# Reading a nanobody interface on an archaeal OB domain, one mutation at a time

The target is an OB domain-containing protein from Archaea. OB domains are small beta-barrels, many of which bind nucleic acids. The binder is a nanobody of 116 residues. Every structure here is a model, and every ranking is a prediction calculated from modelled interfaces, not a laboratory result. Whether any of these designs binds in reality is unknown.

Target sequence: MANKRARRRGILKSSVQRLQVKDLKPNRPINRLDLIVLRVYPRRLIYSETYTGPVAAACGRDETGLVGIILWNEQIDLIRIGDIIRFESGWCQMRDGELVVSTGLHGKLRIIDR

Starting nanobody sequence: EVKLVESGGGLVQPGGSLRLSCAASGSGVIFGAMGWYRQTPGKQRDLVADIYRDGKATYGDSVKGRFTISRDNTKNTVYLQMNSLKPEDTAVYYCYGDDEYVGPYWGQGTQVTVSS

Co-folded model of the target and the binder:
Amino acid sequence: MANKRARRRGILKSSVQRLQVKDLKPNRPINRLDLIVLRVYPRRLIYSETYTGPVAAACGRDETGLVGIILWNEQIDLIRIGDIIRFESGWCQMRDGELVVSTGLHGKLRIIDR
Amino acid sequence: EVKLVESGGGLVQPGGSLRLSCAASGSGVIFGAMGWYRQTPGKQRDLVADIYRDGKATYGDSVKGRFTISRDNTKNTVYLQMNSLKPEDTAVYYCYGDDEYVGPYWGQGTQVTVSS
Repeated sequence: MANKRARRRGILKSSVQRLQVKDLKPNRPINRLDLIVLRVYPRRLIYSETYTGPVAAACGRDETGLVGIILWNEQIDLIRIGDIIRFESGWCQMRDGELVVSTGLHGKLRIIDR
Repeated sequence: EVKLVESGGGLVQPGGSLRLSCAASGSGVIFGAMGWYRQTPGKQRDLVADIYRDGKATYGDSVKGRFTISRDNTKNTVYLQMNSLKPEDTAVYYCYGDDEYVGPYWGQGTQVTVSS
């Protein structure tokens, strides 16, 4: 019927796709991205139509490159330098000519190694 | 609260045209990018097109030259003109608006069906 090679390729294409930093593009969802946290910058208070509260930028990497991270509210206190963190159902944006990633409204961020 | 409402979907014959609209309700929200994804059953959502407030646009390879995205920043509305429609364009089309702080909002989707 279906050969093993075709089924395995289909299964791989249909499973949760793990992205690398080199694969990120702006205005794209992130199924799964793992980063080591390199730096967390001081938080700022933001007042906007969609969000009021603290926001912090951070920097992370994988083996393919560096990327900015946006953290909100309790996420800021969760994350420490050196953590390996995982975004699931996240979002990639372009900010001031640089790519950044975040959970967006519906994504998840968790620590997978500390 | 902030909602994205799509309109303009429907049934059209191959070679025909449709114009999709998506308006943001919830005053004061500012989207950096707005755009469209589409999805067929059993497949991932694919980028159709998006556009920034300054008019810079990106198109998926399969729609370049046939679709045109535009936006009206004063109405917080994005439009997709779809020309030369093909059966493979059949999908649910989802509007999105990318908020600077919380990321994307998504509409509920509008069905486009291209069939004889």

Residues are numbered sequentially along each chain, so nanobody numbers may differ from the usual antibody schemes.

The starting design sits on a patch built from several of the target's strands and two of its loops. CDR3 does most of the work. Its Tyr96, Asp98 and Pro104 gather around the target's Trp91, together with the framework residue Trp106. Asp99 hydrogen-bonds to the target's Thr50, and the backbone of Asp99 and Glu100 bonds to the strand holding Gln93 and Arg95. Further along, Tyr101, Val102 and Tyr105 cover Ile46, Tyr51 and Leu105 of the target.

At the other edge, Asp50 and Tyr52 of CDR2 hydrogen-bond to the target's Asn27, and the side chain of framework Tyr37 bonds to that residue's backbone. CDR1 contributes little beyond Val29, which rests against Thr50.

## 1. Ala57 to Thr

The first mutation is in CDR2. Ala57 of the nanobody has no lasting contact with the target, and threonine adds a little bulk and a hydroxyl group.

The design ranks level with the baseline, so the starting sequence stays in place. Thr57 finds no partner on the target either. The one listed difference is elsewhere: Asp98 no longer rests against the target's Gln93. A position this far from the contact surface probably has little direct say in binding.

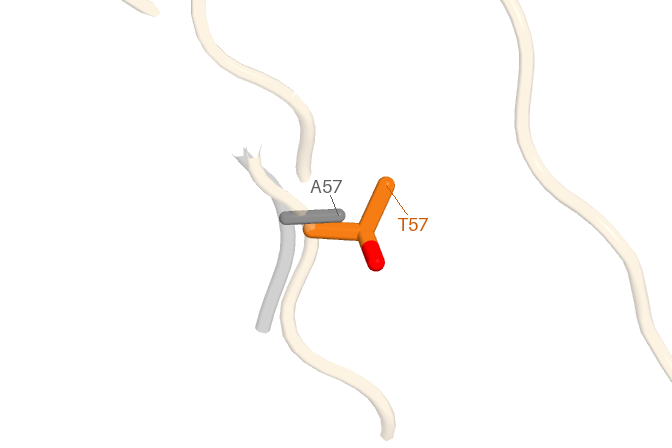
Ala57 to Thr, with the old side chain in gray and the new one in orange; target residues are drawn in blue in these close-ups, but none is near enough to appear here. These views use one predicted model apiece and draw its polar contacts as dashes; only those that persist from model to model count as bonds in the text.

## 2. Ala33 to Gly

Ala33 lies in CDR1, where its small side chain just reaches the target's Asn27. Glycine removes that side chain altogether.

This design ranks far lower, and the baseline is unchanged. Residue 33 itself still grazes Asn27, but nearby Tyr52 loses its hydrogen bond to the same target residue. Glycine is more flexible than alanine, so the loop may hold its neighbors less firmly; that is an inference, since the direct contact hardly changes.

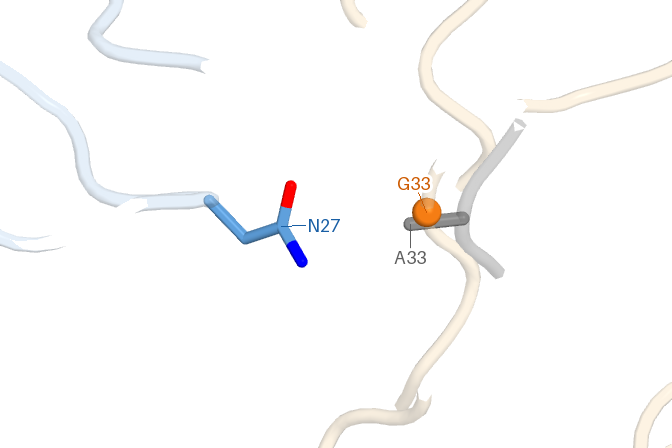
Ala33 to Gly, beside the target's Asn27.

## 3. Ala33 to Ile, with Tyr105 to Arg

Two mutations come together. Ala33 becomes the much larger isoleucine, and Tyr105, a CDR3 residue lying against the target's Thr50 and Leu105, becomes arginine.

The pair is expected to hurt badly, and the starting design remains the baseline. Ile33 does gain contact with Asn27, and Val29 picks up Glu49. Against that, Arg105 keeps Thr50 but loses Leu105, Tyr96 lets go of Asn27, and Asp98 loses its hydrogen bond to Trp91. A charged side chain is a poor match for a leucine, which may be part of the cost, though the two mutations can't be separated.

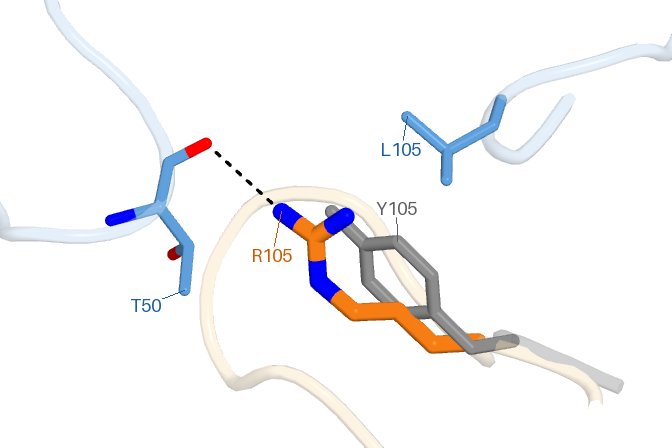
Tyr105 to Arg, with the target's Thr50 and Leu105.

## 4. Asp50 to His, with Tyr96 to Trp

Asp50 in CDR2 hydrogen-bonds to the target's Asn27. Tyr96 in CDR3 touches both Asn27 and Trp91. Here the acid becomes histidine and the tyrosine becomes the bulkier tryptophan.

Predicted binding drops a long way, and neither mutation is kept. The model no longer settles on a dependable placement for the nanobody, so there are no new contacts to interpret. Histidine gives up the acid's negative charge and tryptophan asks for more room; either change, or both, could be responsible.

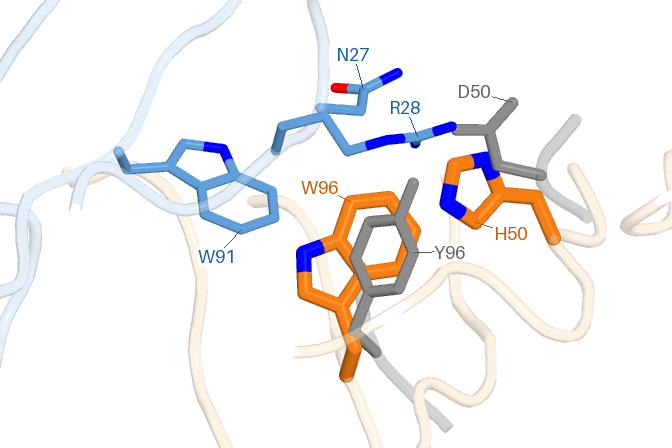
Tyr96 to Trp and Asp50 to His, near the target's Asn27, Arg28 and Trp91.

## 5. Asp99 to Gly, with Tyr105 to Pro

Asp99 is one of the busiest residues in CDR3: its side chain hydrogen-bonds to the target's Thr50, and its backbone bonds to Gln93 and Arg95. Glycine keeps a backbone but has no side chain. Tyr105, which covers Thr50 and Leu105, becomes proline.

This design falls far below the baseline, which stands. Its docked position is too uncertain to read contacts from. Between them, the mutations remove an acid and an aromatic ring that both met Thr50, a plausible reason for the fall, but the share due to each is unknown.

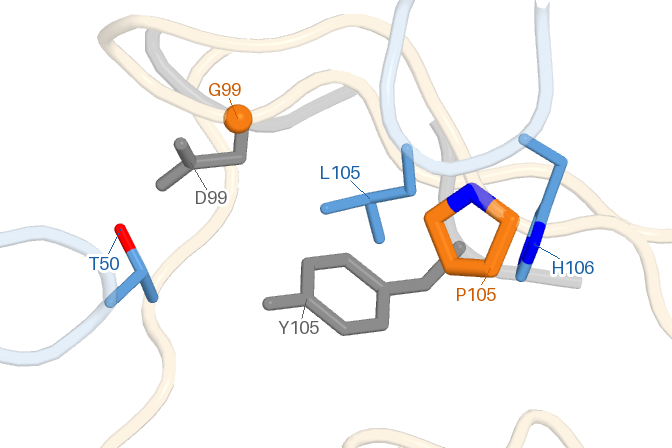
Asp99 to Gly and Tyr105 to Pro, with the target's Thr50, Leu105 and His106.

## 6. Gly28 to Thr, with Glu100 to Leu

Gly28 in CDR1 comes just within reach of the target's Glu49. Glu100 in CDR3 lies along Arg95 and also bonds to it through its backbone. The mutations give threonine at 28 and leucine at 100.

The design ranks lower, and the baseline holds. The contacts are mixed. Thr28 gains hydrogen bonds to Glu49 from both backbone and side chain, Val29 reaches Glu49, and Val102 reaches Thr50. Leu100 still touches Arg95 but loses the backbone bond. Replacing an acid with a neutral side chain beside an arginine is a likely cost, although the pairing leaves this unproven.

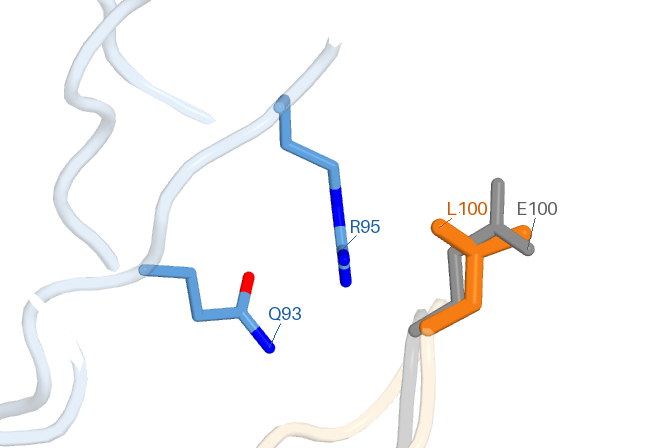
Glu100 to Leu, beside the target's Gln93 and Arg95.

## 7. Gly103 to His

Gly103 sits near the tip of CDR3, skimming the target's Trp91, Gln93 and Gly104. Histidine puts a ring where there was no side chain.

The prediction is a steep loss, and glycine stays. No reliable pose emerges, so the new side chain's surroundings can't be described. With three target residues already so near, the added bulk may simply have nowhere to go.

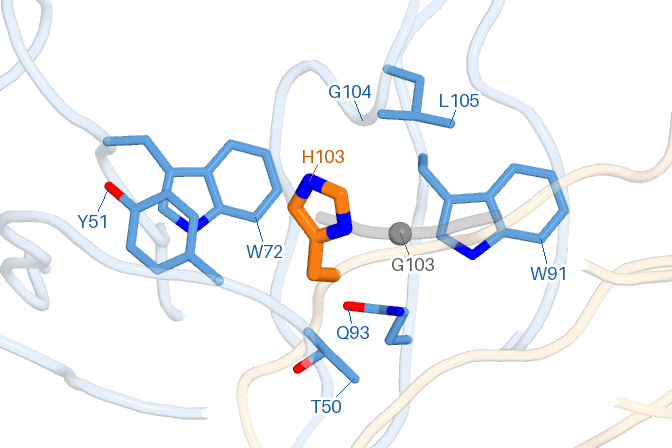
Gly103 to His, surrounded by the target's Thr50, Tyr51, Trp72, Trp91, Gln93, Gly104 and Leu105.

## 8. Arg53 to Gln, with Asp98 to Val

Arg53 in CDR2 has no stable contact with the target. Asp98 in CDR3 both hydrogen-bonds to and lies against Trp91 and Gln93. Glutamine removes a positive charge at 53, while valine replaces a charged side chain with a greasy one at 98.

This design ranks higher, and both mutations carry forward into a new baseline. Gln53 still touches nothing on the target. Val98 gives up the hydrogen bonds but keeps its contact with Trp91 and Gln93. Two backbone bonds, from Glu100 to Arg95 and from Tyr101 to Trp72, also disappear. A nonpolar side chain suits the face of a tryptophan, which may outweigh those losses, but the gain belongs to the pair.

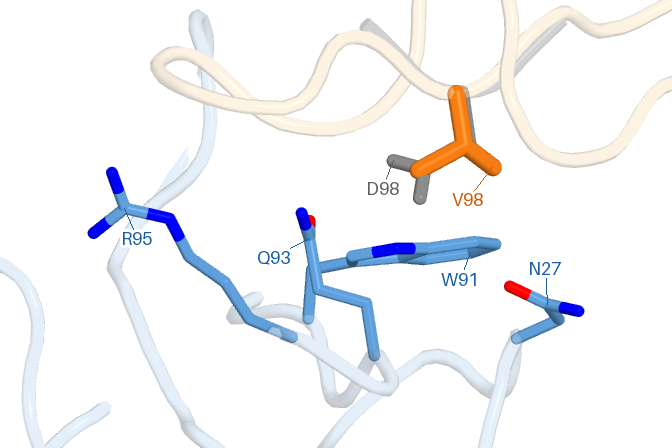
Asp98 to Val, with the target's Asn27, Trp91, Gln93 and Arg95.

## 9. Tyr52 to Phe

Tyr52 in CDR2 hydrogen-bonds to the target's Asn27. Phenylalanine keeps the ring and drops only the hydroxyl.

The mutation is expected to hurt severely, so Tyr52 remains. The modelled complex loses its well-defined arrangement. Because the aromatic ring is retained, the missing hydroxyl, and with it the bond to Asn27, is the natural suspect.

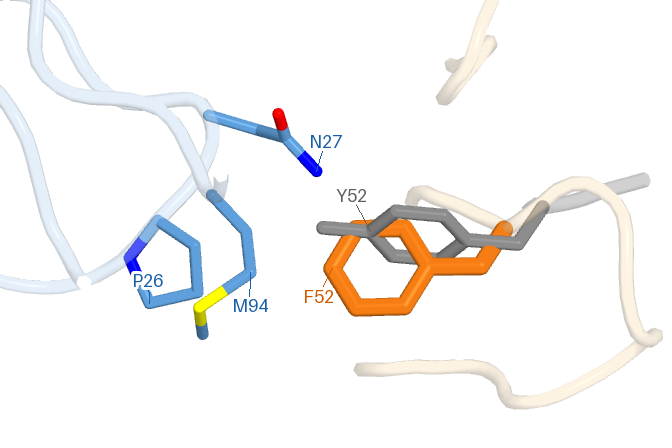
Tyr52 to Phe, near the target's Pro26, Asn27 and Met94.

## 10. Asp50 to Trp, with Glu100 to Asp

In the current baseline, Asp50 only brushes the target's Asn27 and Arg28. Glu100 is more engaged: its side chain forms a salt bridge with Arg95, and its backbone bonds to Gln93. One mutation swaps a small acid for a large aromatic; the other keeps the acid but shortens it.

The design lands far below the baseline, which is unchanged. Again the model offers no trustworthy pose. Tryptophan brings considerable bulk to the Asn27 edge, and aspartate has less reach toward Arg95, so either could contribute.

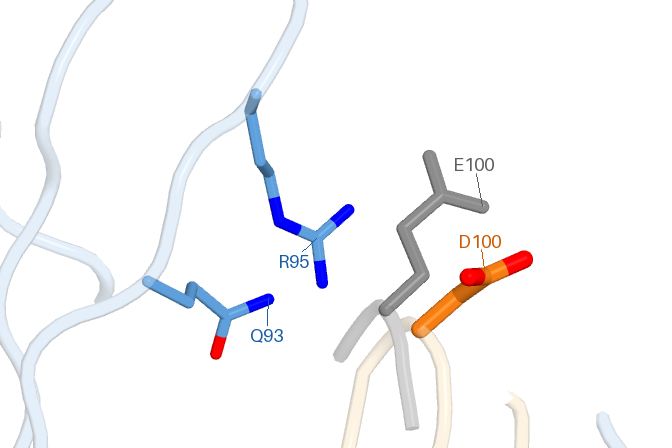
Glu100 to Asp, with the target's Gln93 and Arg95.

## 11. Val29 to Phe

Val29 in CDR1 rests against the target's Thr50. Phenylalanine is larger and offers an aromatic surface.

The design ranks lower, and valine is retained. Phe29 actually touches more, keeping Thr50 and adding Glu49. Elsewhere, Tyr101 loses Ser48, and Glu100 moves close to the target's Asp96, setting two negative charges near each other. That repulsion may contribute, but the contacts don't fully account for the drop.

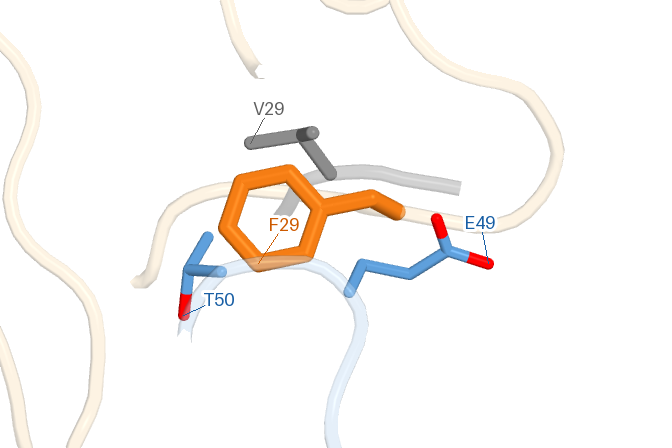
Val29 to Phe, with the target's Glu49 and Thr50.

## 12. Tyr101 to Phe

Tyr101 in CDR3 lies across the target's Ile46, Ser48 and Arg95. The mutation removes its hydroxyl and leaves the ring.

There is no real change in rank, and tyrosine stays in the baseline. Phe101 keeps Ile46 and Ser48 but no longer touches Arg95. The ring probably supplies most of what this position offers, with the hydroxyl adding little in this context.

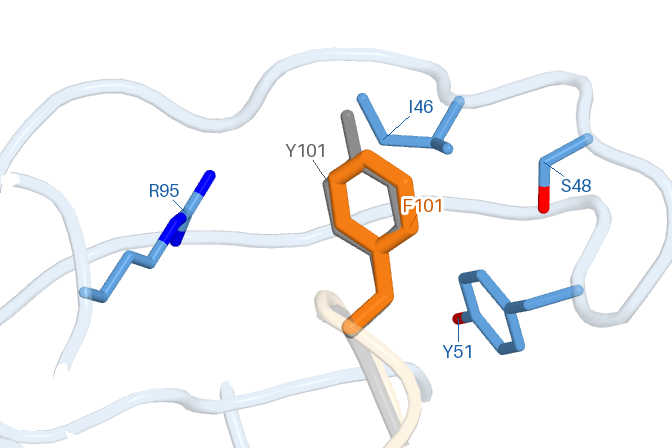
Tyr101 to Phe, with the target's Ile46, Ser48, Tyr51 and Arg95.

## 13. Val102 to Leu

Val102 in CDR3 touches the target's Tyr51 and Leu105. Leucine is also nonpolar, but slightly larger.

This design ranks higher, and Leu102 joins Gln53 and Val98 in the baseline. The new side chain holds Tyr51 and Leu105 and extends to Thr50 and Trp72, while a backbone-to-backbone bond with Leu105 is present. Next door, Tyr101 trades Ser48 for Val55. The likely reason is simple: more nonpolar surface is buried in a largely nonpolar pocket.

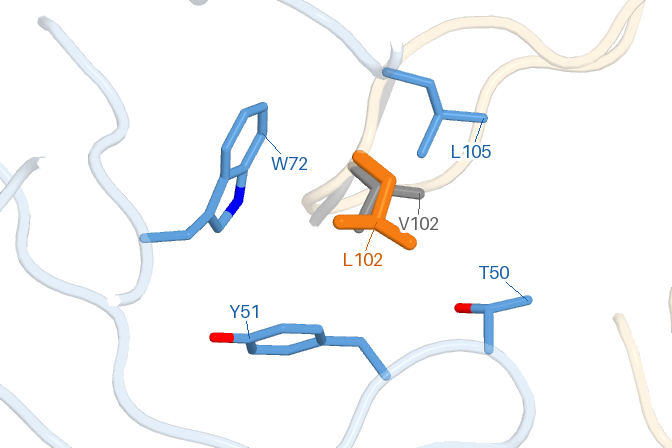
Val102 to Leu, with the target's Thr50, Tyr51, Trp72 and Leu105.

## 14. Ala33 to Ser

CDR1's Ala33 still just meets the target's Asn27. Serine is nearly as small but carries a hydroxyl.

The ranking barely moves, and alanine is kept. Ser33 does form a hydrogen bond to Asn27, yet no net benefit is predicted. A polar group must give up water to make such a bond, which may cancel the gain.

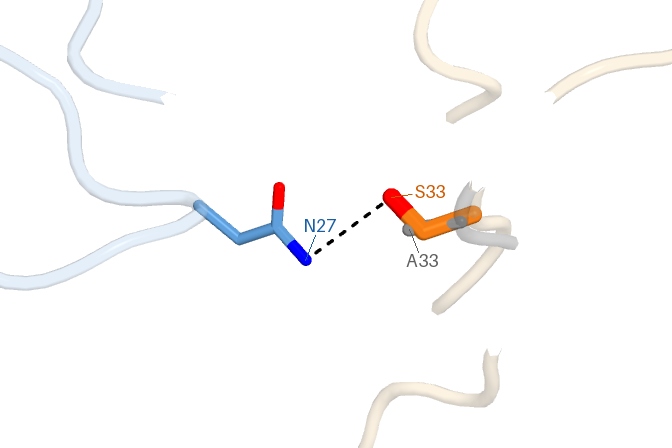
Ala33 to Ser, beside the target's Asn27.

## 15. Tyr96 to Ser

Tyr96 in CDR3 lies against the target's Trp91. Serine keeps a hydroxyl but loses the whole aromatic ring.

The design is predicted to be worse, so Tyr96 remains. Ser96 has no lasting contact with the target. Tyr37 shifts toward Trp91 and away from Pro29, and Asp99 loses some of its contact with Thr50. Losing an aromatic partner for Trp91 is the likely cause.

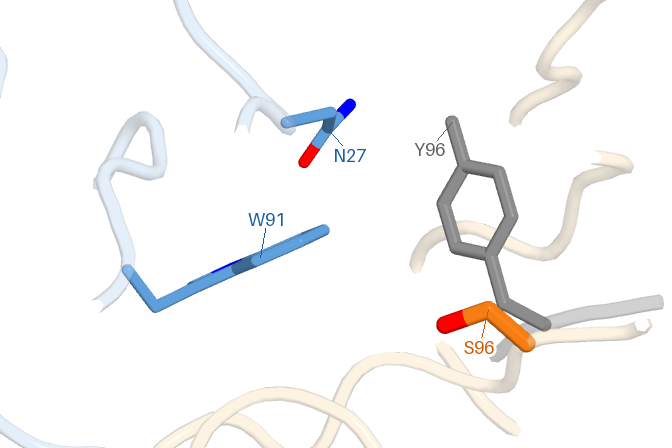
Tyr96 to Ser, with the target's Asn27 and Trp91.

## 16. Pro104 to Glu, with Tyr105 to Ile

These neighbors close the end of CDR3. Pro104 lies against the target's Trp91, and Tyr105 against Thr50 and Leu105. Glutamate brings a charge to the first position, and isoleucine replaces the aromatic ring at the second.

Predicted binding collapses, and neither mutation is carried forward. No dependable pose remains to show what the new residues would touch. A charge facing Trp91 and a missing ring at 105 are both plausible causes, and this design can't tell them apart.

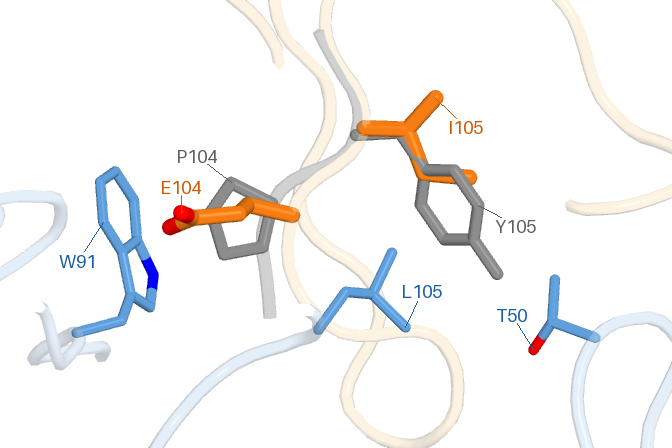
Pro104 to Glu and Tyr105 to Ile, laid onto the earlier design's pose, with the target's Thr50, Trp91 and Leu105.

## 17. Tyr96 to Phe

The baseline's Tyr96 touches the target's Trp91. Phenylalanine retains the ring and removes the hydroxyl.

The change is expected to help, and Phe96 enters the baseline alongside Gln53, Val98 and Leu102. It keeps Trp91 and adds contact with Asn27. Phenylalanine is less polar than tyrosine, so it probably pays less to be buried against the tryptophan.

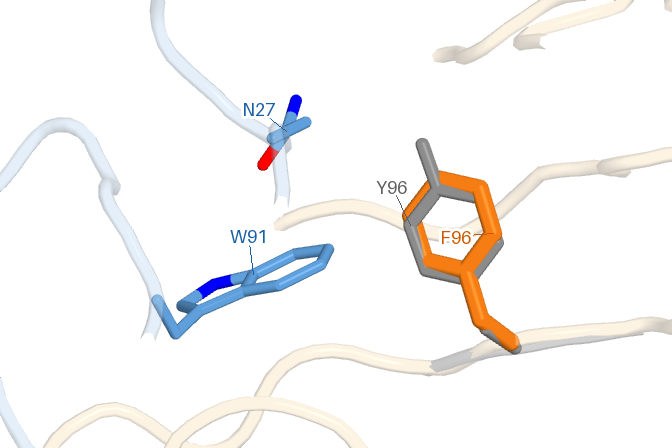
Tyr96 to Phe, with the target's Asn27 and Trp91.

## 18. Gly103 to Thr

Gly103 skims the target's Trp91 and Gln93. Threonine introduces a modest branched side chain with a hydroxyl.

The design ranks far lower, and glycine is kept. Thr103 hydrogen-bonds to the backbone of the target's Leu105 and touches its side chain. Tyr52 gains Gln93, Tyr101 gains Trp72, and Glu100 gains a backbone bond to Arg95. Meanwhile, Val98 loses Gln93, and Asp99 loses both its contact with Thr50 and its backbone bond to Gln93. The added bulk may push the loop out of its better arrangement.

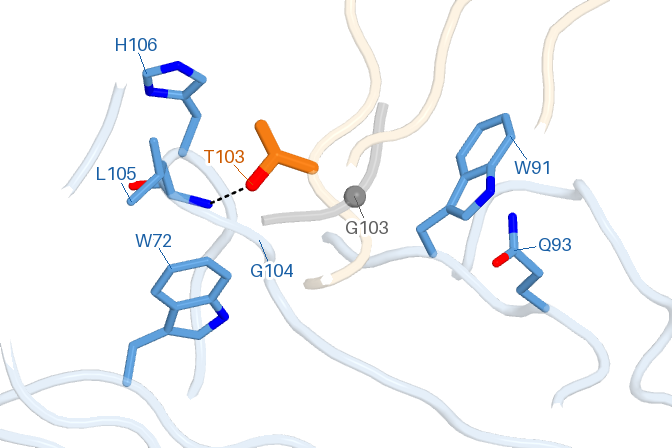
Gly103 to Thr, with the target's Trp72, Trp91, Gln93, Gly104, Leu105 and His106.

## The final design

The best design overall is the one that introduced Phe96. It differs from the start by Arg53 to Gln, Phe for Tyr96, Val for Asp98 and Leu for Val102, and it ranks far higher than the starting design.

Final nanobody sequence: EVKLVESGGGLVQPGGSLRLSCAASGSGVIFGAMGWYRQTPGKQRDLVADIYQDGKATYGDSVKGRFTISRDNTKNTVYLQMNSLKPEDTAVYYCFGVDEYLGPYWGQGTQVTVSS

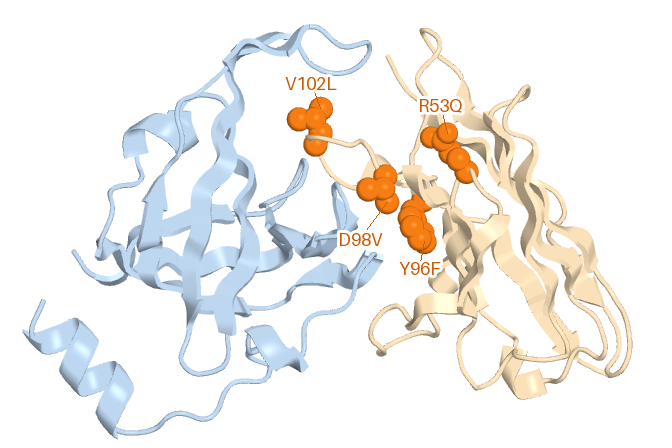
The whole final complex, with the target in pale blue, the nanobody in pale orange and the changed side chains as orange spheres.

## What this target wants from a binder

The predictions favor a nonpolar, partly aromatic CDR3 centered on the target's Trp91. At position 96 an aromatic ring matters, and phenylalanine ranks above tyrosine, while serine is worse. Valine at 98 appears to suit the same area, though it was tested only with Gln53. Leucine at 102 has clearer support: alone, it improves the ranking and covers more of the surface around Tyr51, Trp72 and Leu105.

Polar groups still matter at the edges. Tyr52 should keep its hydroxyl for the target's Asn27. Asp50, Asp99 and Glu100 are best left as they are, since every design that changed them ranks lower, though always with a second mutation present. An acid at 100 makes sense opposite the target's Arg95.

Position 103 favors glycine; histidine and threonine both cost heavily. Tyr105, and Pro104 beside it, also look worth keeping, with the caution that they were changed only in pairs. Position 33 tolerates serine but not glycine, and position 29 prefers valine to phenylalanine. At 101, losing the hydroxyl made little difference when tested.

The broader lesson is to avoid bulk at Gly103, to avoid stripping away the bond to Asn27, and not to judge a mutation by its new contacts alone. Several designs gained contacts and still ranked lower.